Q: What is the target?

A: A bacterial protein containing a DUF1643 domain. The binder is a nanobody, and its site is a patch of loops and helices mixing aromatic and acidic side chains.

Q: Here are the starting sequences, numbered sequentially rather than by an antibody scheme.

Target: MKSSAIFSEDRQYRYLLEREWDSTRPNVLFICMNPSIANETENDPTATRCINFAKSWGFGSLSMMNLYAYIDTYQKNMWNDDVDPVGVDNDIKIIEVAKKSDKVVVAWGNNVFHHRAKELFNKLSKENIELWCFKINKSGMPAHPLYQKGDTVLIKYEIT

Nanobody: EVQLVESGGGLVQPGGSLRLSCAASGSGFVIIKMAWYRQAPGKGRELVAGINFLGSIKYADSVKGRFTISRDNAKNTLYLQMNSLRPEDTAVYYCAFRLRDTVTRKLYTYWGQGTLVTVSS

Computed backbone of the complex, before any changes:
Amino acid sequence: MKSSAIFSEDRQYRYLLEREWDSTRPNVLFICMNPSIANETENDPTATRCINFAKSWGFGSLSMMNLYAYIDTYQKNMWNDDVDPVGVDNDIKIIEVAKKSDKVVVAWGNNVFHHRAKELFNKLSKENIELWCFKINKSGMPAHPLYQKGDTVLIKYEIT
Amino acid sequence: EVQLVESGGGLVQPGGSLRLSCAASGSGFVIIKMAWYRQAPGKGRELVAGINFLGSIKYADSVKGRFTISRDNAKNTLYLQMNSLRPEDTAVYYCAFRLRDTVTRKLYTYWGQGTLVTVSS
Repeated sequence: MKSSAIFSEDRQYRYLLEREWDSTRPNVLFICMNPSIANETENDPTATRCINFAKSWGFGSLSMMNLYAYIDTYQKNMWNDDVDPVGVDNDIKIIEVAKKSDKVVVAWGNNVFHHRAKELFNKLSKENIELWCFKINKSGMPAHPLYQKGDTVLIKYEIT
Repeated sequence: EVQLVESGGGLVQPGGSLRLSCAASGSGFVIIKMAWYRQAPGKGRELVAGINFLGSIKYADSVKGRFTISRDNAKNTLYLQMNSLRPEDTAVYYCAFRLRDTVTRKLYTYWGQGTLVTVSS
């Protein structure tokens, strides 16, 4: 499996995680809430779950990105007023990767500020990028991957 | 530009309850944190409760178990349910949103005008 990641210079932001297991198959992009421990070589439970879904759907590679690119492994800076949790390059990079992806899946869950989710949704819609999800929660937000059954099929996503 | 509309303050007896609300509207910003602060006469402004960008909540020790912060994400509205109120809870309560300007990318805090809560017999 080919593995890579893109971090900010100070490594406080992870903008992109990539995994490839079959270069002859299409790519899927997942947009989740925020990064965890996964890096250039290591996966976390969310990344592992998304890879397994991508394989089951017939994709050969996965890109993973987030609404908030900020890494807070030890929860020390979640309340620091000087932190921009999105990251300066995040939305530009999301649009660039989404345009190259064969399918874009949104899966950030209910805990996000809806204003932020709507901001990214509007940018992607302006670029005519079709969005998919596991399911639409009662909140209108797309479901997080960790809570989905292994046989889940994707549906189209529109924010309400 | 951002606008905040606060409501729910007033006079209440010790042991009583009040519910504060604060609705944000406008464009040109990303919401990073929502919080309630209070300022008693002659004292500095202190954090009462907050919700961060990951949805985690924290409370000042003096209000734990009595106050509940909540939000309506669809309406960008922040709430504070204040139960078992004490005279020492008397203060002007401010909602505060930590924001990022979408054009300049600068971080800033936008404060409500404040609502007075008085707890007395």

What kind of evidence is there?

A: Every structure and outcome here is computed, not measured in a laboratory. The changes are always in the binder, and the residues they contact belong to the target.

Q: The first step changes isoleucine 32 to valine in CDR1 and leucine 107 to methionine in CDR3. Is this a better binder than the start?

A: Yes, it is predicted to be better, and both changes carry forward. Val32 keeps the contact with the target's Pro85, while Met107 lies against Val83 and Asp84. The binder's framework Asn73 gains hydrogen bonds to the backbone of the target's Asn110 and His114, so a small reseating may explain the gain.

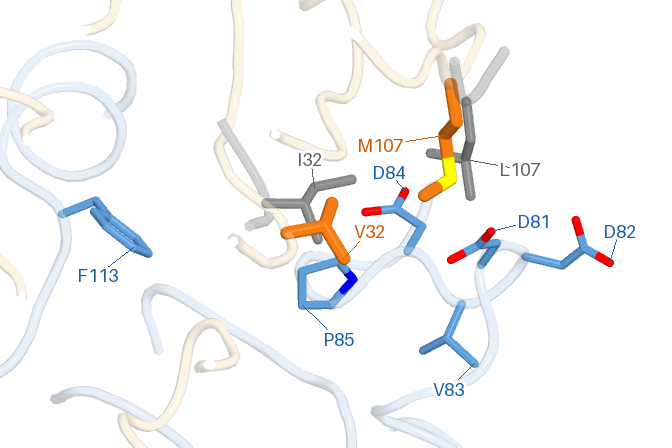
Isoleucine 32 to valine and leucine 107 to methionine near the target's Pro85, Val83 and Asp84, with old side chains gray, new ones orange and target residues blue. These views use one predicted model apiece and draw its polar contacts as dashes; a bond that most other predictions lack is treated as absent in the text.

Q: Is it a worse binder after asparagine 52 to threonine and phenylalanine 53 to valine, in CDR2?

A: No, it is predicted to bind better, and both are kept. Asn52 touched only the target's Trp79; Thr52 adds Met78 and a hydrogen bond to Gln75. Val53 keeps Tyr68 and Pro85 and trades Met78 for Phe113, while the binder's Leu54 reaches Tyr68 and Tyr70. Compact side chains may let this loop settle closer.

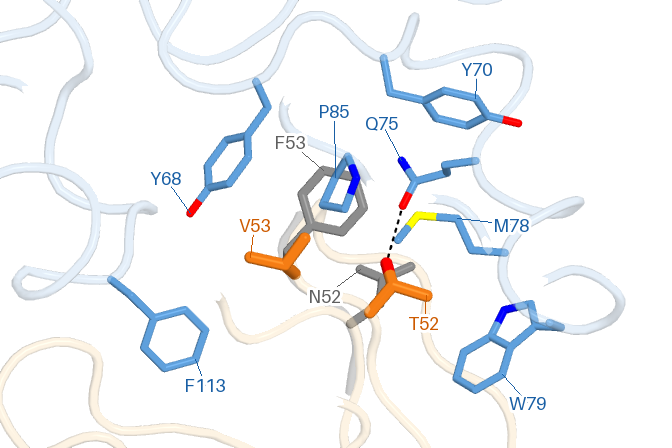
Asparagine 52 to threonine and phenylalanine 53 to valine among the target's Tyr68, Gln75, Met78, Trp79 and Phe113.

Q: Does isoleucine 31 to leucine in CDR1, with glycine 50 to proline in CDR2, hurt binding?

A: Yes, predicted binding suffers badly, and the pair is dropped. Ile31 rested on the target's Phe113 and Gly50 grazed Trp79, but the variant cannot be placed reliably. Proline may distort the strand leading into CDR2, though neither change is tested alone.

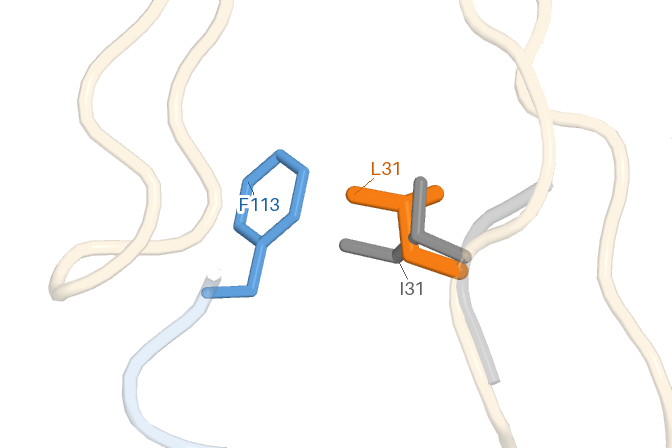
Isoleucine 31 to leucine beside the target's Phe113, overlaid on the earlier pose.

Q: Do valine 30 to tyrosine and isoleucine 31 to tryptophan, in CDR1, improve on the best design so far?

A: No, the prediction is a poorer binder, so neither stays. Tyr30 keeps the target's Val86 and adds a hydrogen bond to Asp84, and Trp31 still meets Phe113. However, the binder's Arg71 and Asn73 lose hydrogen bonds to the target's backbone. The added bulk may push the framework away.

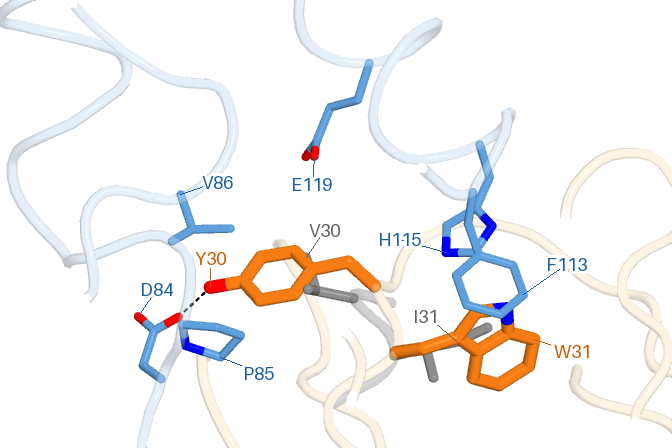
Valine 30 to tyrosine and isoleucine 31 to tryptophan near the target's Asp84, Val86 and Phe113.

Q: Is binding worse after leucine 54 to aspartate in CDR2 and arginine 98 to tyrosine in CDR3?

A: Yes, far worse in the prediction, with no dependable placement, so both are discarded. Leu54 nestled among the target's Asn34, Tyr68, Tyr70, Gln75 and Met78, where burying a charge is probably costly. Arg98's salt bridge to the target's Asp82 is also sacrificed.

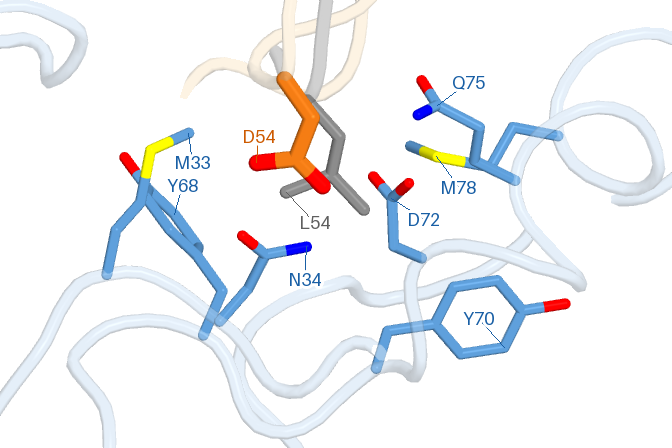
Leucine 54 to aspartate near the target's Tyr68, Tyr70 and Met78, overlaid on the earlier pose.

Q: Does serine 27 to aspartate in CDR1, with isoleucine 51 to tyrosine in CDR2, hurt?

A: No, it is predicted to be essentially neutral, and is not adopted. Before and after, position 27 only brushes the target's His115 and position 51 its Trp79, so probably little depends on them.

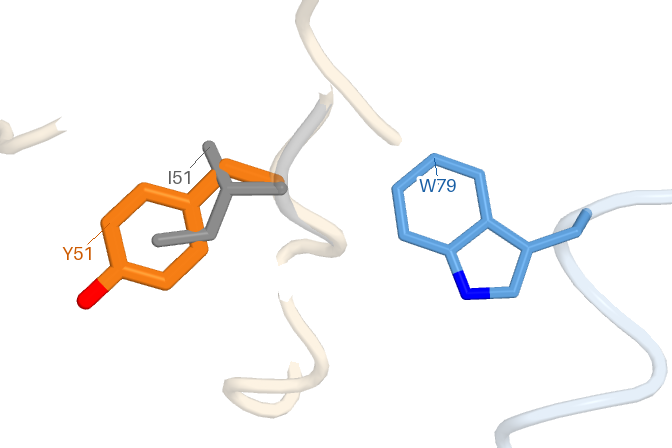
Isoleucine 51 to tyrosine near the target's Trp79.

Q: Do serine 56 to isoleucine in CDR2 and arginine 98 to histidine make a better binder?

A: No, the predictions are on par, so the best design so far stands. Ile56 still touches the target's Gln75 but loses serine's hydrogen bonds to Gln75 and Trp79. His98 gives up the Asp82 salt bridge and finds no stable partner. These exposed bonds may be worth little, since water competes for them.

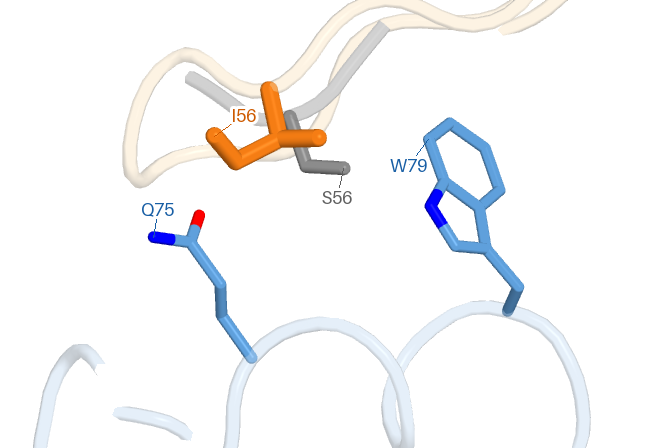
Serine 56 to isoleucine beside the target's Gln75 and Trp79.

Q: Is it worse after glycine 55 to serine and serine 56 to threonine, in CDR2?

A: No, it is expected to bind about the same, and neither is kept. Where glycine hardly reached the target, Ser55 forms a hydrogen bond to its Asn111. Thr56 bonds to Gln75 but now only leans on Trp79. The extra polar contact brings no evident benefit.

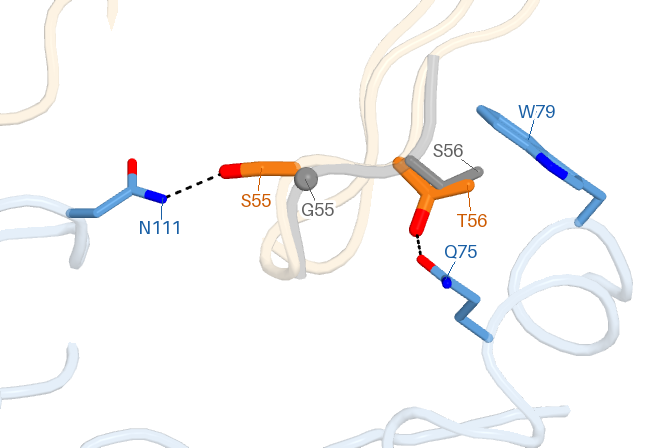
Glycine 55 to serine and serine 56 to threonine near the target's Gln75, Trp79 and Asn111.

Q: Do glycine 50 to valine and valine 53 to phenylalanine hurt binding?

A: Yes, predicted binding suffers greatly, and both are rejected. Val50 presses on the target's Trp79, and Phe53 gains Tyr70 and Met78 but leaves Phe113. The binder's Leu54 loses Tyr68, Tyr70 and Gln75, suggesting that larger neighbours crowd it out.

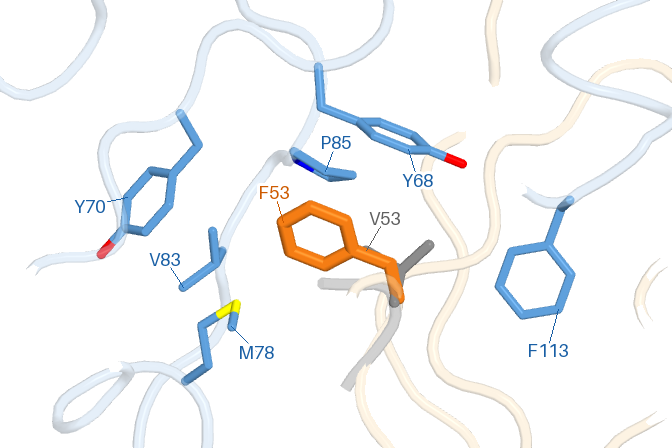
Valine 53 to phenylalanine among the target's Tyr68, Tyr70, Met78 and Pro85.

Q: Is the version with threonine 52 to arginine and methionine 107 to histidine better?

A: No, it is predicted to be much poorer, and is set aside. Arg52 retains the target's Gln75 and Trp79 but loses Met78, as does the binder's Leu54. His107 touches Asp82, as methionine does in the best design so far. The long arginine seems the likelier cause.

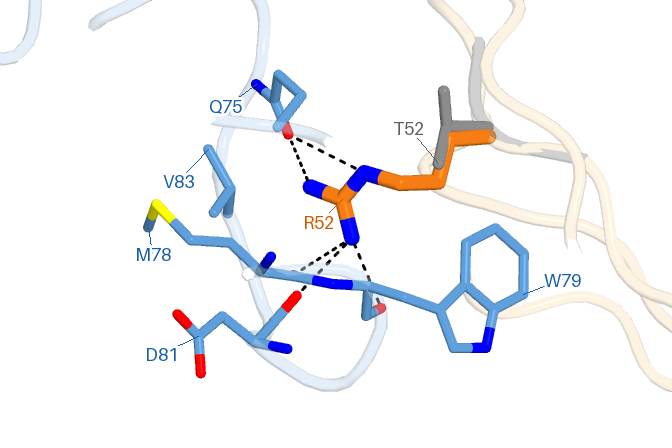
Threonine 52 to arginine beside the target's Gln75, Met78 and Trp79.

Q: Is it worse after phenylalanine 29 to valine in CDR1 and threonine 52 to glutamate?

A: Yes, it is modelled as far worse, so neither stays. Position 29 loses its backbone hydrogen bond to the target's His115. Glu52 still touches Met78 and Trp79, but loses the Gln75 bond and brings negative charge near the target's Asp72. Either change could be responsible.

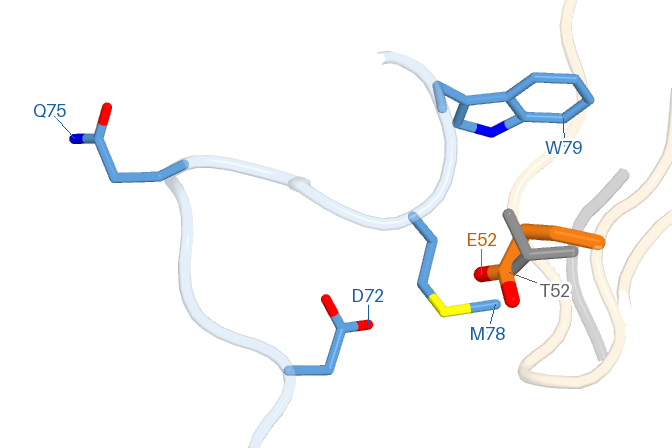
Threonine 52 to glutamate near the target's Asp72, Gln75, Met78 and Trp79.

Q: Does lysine 33 to isoleucine in CDR1, with methionine 107 to alanine, hurt?

A: No, the predicted effect is about neutral, and the best design so far remains. Ile33 replaces lysine's hydrogen bond to the target's Met78 backbone with packing against that residue, and keeps Trp79. Ala107 scarcely reaches Asp82. Apparently neither the lysine's charge nor the methionine's length is essential.

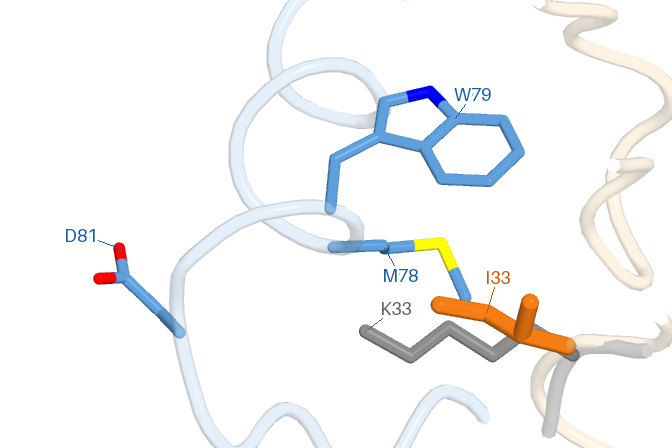
Lysine 33 to isoleucine near the target's Met78, Trp79 and Asp81.

Q: Do glycine 28 to tyrosine in CDR1 and isoleucine 51 to arginine give a better binder?

A: No, they are predicted to leave it on par, and are not retained. Tyr28, like glycine, only skims the target's His115, and Arg51 skims Trp79 and Asn111. The extra bulk finds little to hold.

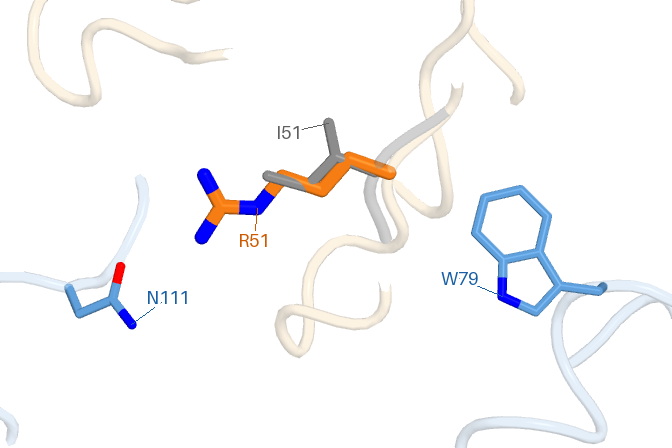
Isoleucine 51 to arginine near the target's Trp79 and Asn111.

Q: Is binding worse after phenylalanine 29 to leucine and glycine 50 to alanine?

A: Yes, it is predicted to be worse, and both are dropped. Leu29 loses the backbone bond to the target's His115. Ala50 meets Trp79, but the binder's Lys33 and Ser56 lose their contacts with that ring, so even a methyl group may intrude.

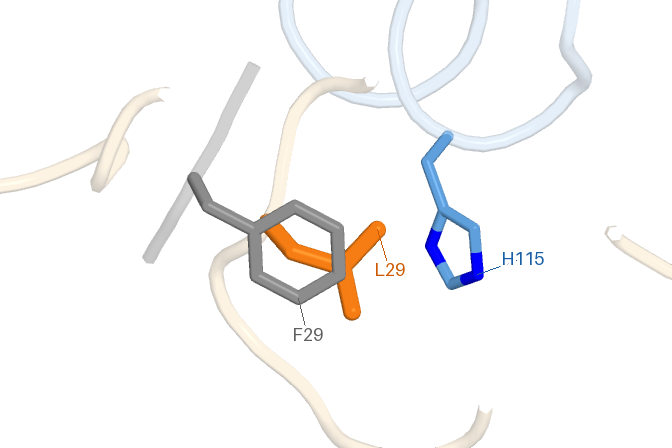
Phenylalanine 29 to leucine beside the target's His115.

Q: Does phenylalanine 29 to leucine hurt when paired with lysine 33 to arginine?

A: Yes, predicted binding suffers, so neither is kept. Arg33 preserves lysine's contacts and adds a salt bridge to the target's Asp81, yet the His115 bond again disappears. Every replacement of Phe29 loses it, suggesting that the ring positions CDR1's backbone.

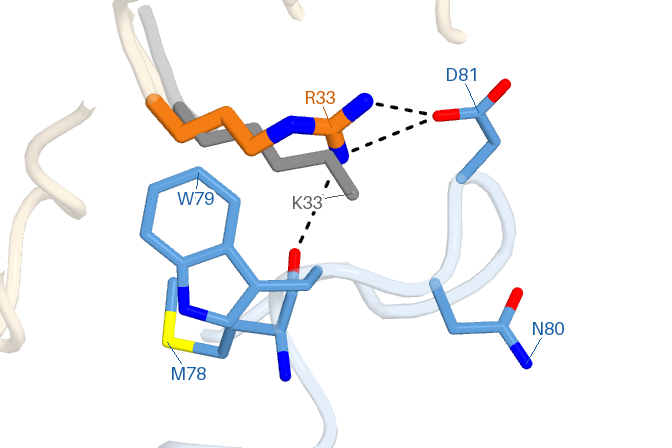
Lysine 33 to arginine near the target's Met78, Trp79 and Asp81.

Q: Do isoleucine 31 to asparagine and isoleucine 57 to valine, in CDR2, make it better?

A: No, the predictions are on par, and the pair is not adopted. Asn31 rests on the target's Phe113 as isoleucine did, and position 57 remains marginal to Trp79. Position 31 apparently need not be hydrophobic.

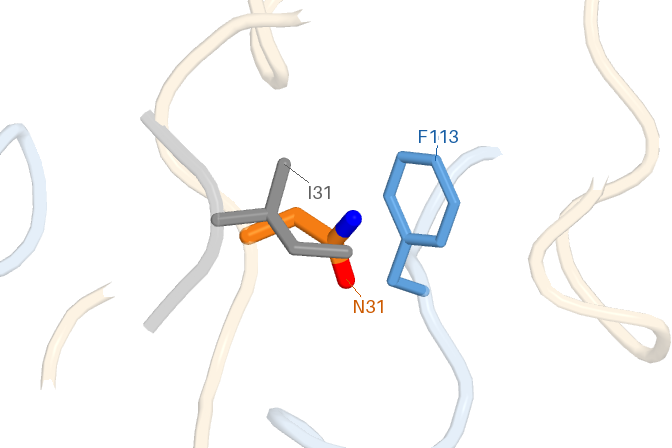
Isoleucine 31 to asparagine beside the target's Phe113.

Q: Which design is best overall?

A: The one from the second step, carrying Val32, Thr52, Val53 and Met107. It is predicted to bind far better than the start, with a confidently modelled interface.

Final nanobody: EVQLVESGGGLVQPGGSLRLSCAASGSGFVIVKMAWYRQAPGKGRELVAGITVLGSIKYADSVKGRFTISRDNAKNTLYLQMNSLRPEDTAVYYCAFRLRDTVTRKMYTYWGQGTLVTVSS

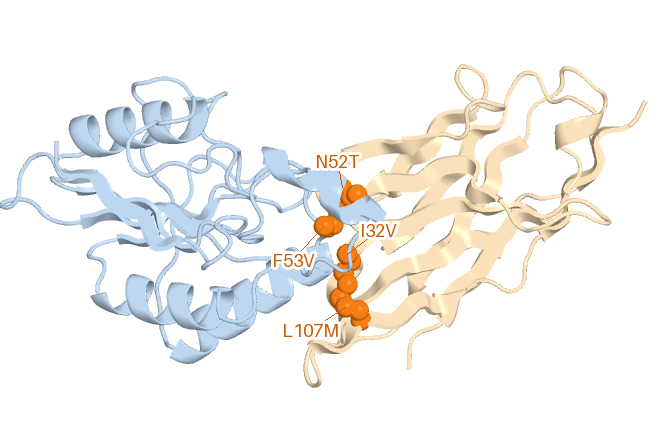
The whole final complex, with the target pale blue, the binder pale orange and side chains that differ from the start as orange spheres.

Q: What does this target want from a binder?

A: The predictions favor a compact CDR2 against the target's Tyr68, Tyr70, Met78 and Trp79: glycine at 50, a small neutral hydrogen-bonding threonine at 52, and modest hydrophobic side chains at 53 and 54. They also favor the binder's aromatic Phe29, whose backbone bonds to the target's His115, and framework Arg71 and Asn73, which bond to the target's backbone around Phe113. CDR3 arginines complement the target's Asp82 and Asp84, though Arg98 appears replaceable, and binder positions 27, 28, 51 and 55 to 57 look tolerant.

Because the changes come in pairs, individual blame is uncertain. Still, the predictions argue against any side chain at 50, charge at 52 or 54, large rings at 53 or at 30 and 31 together, and replacing Phe29. Extra contacts seem to offer little when they disturb the existing fit.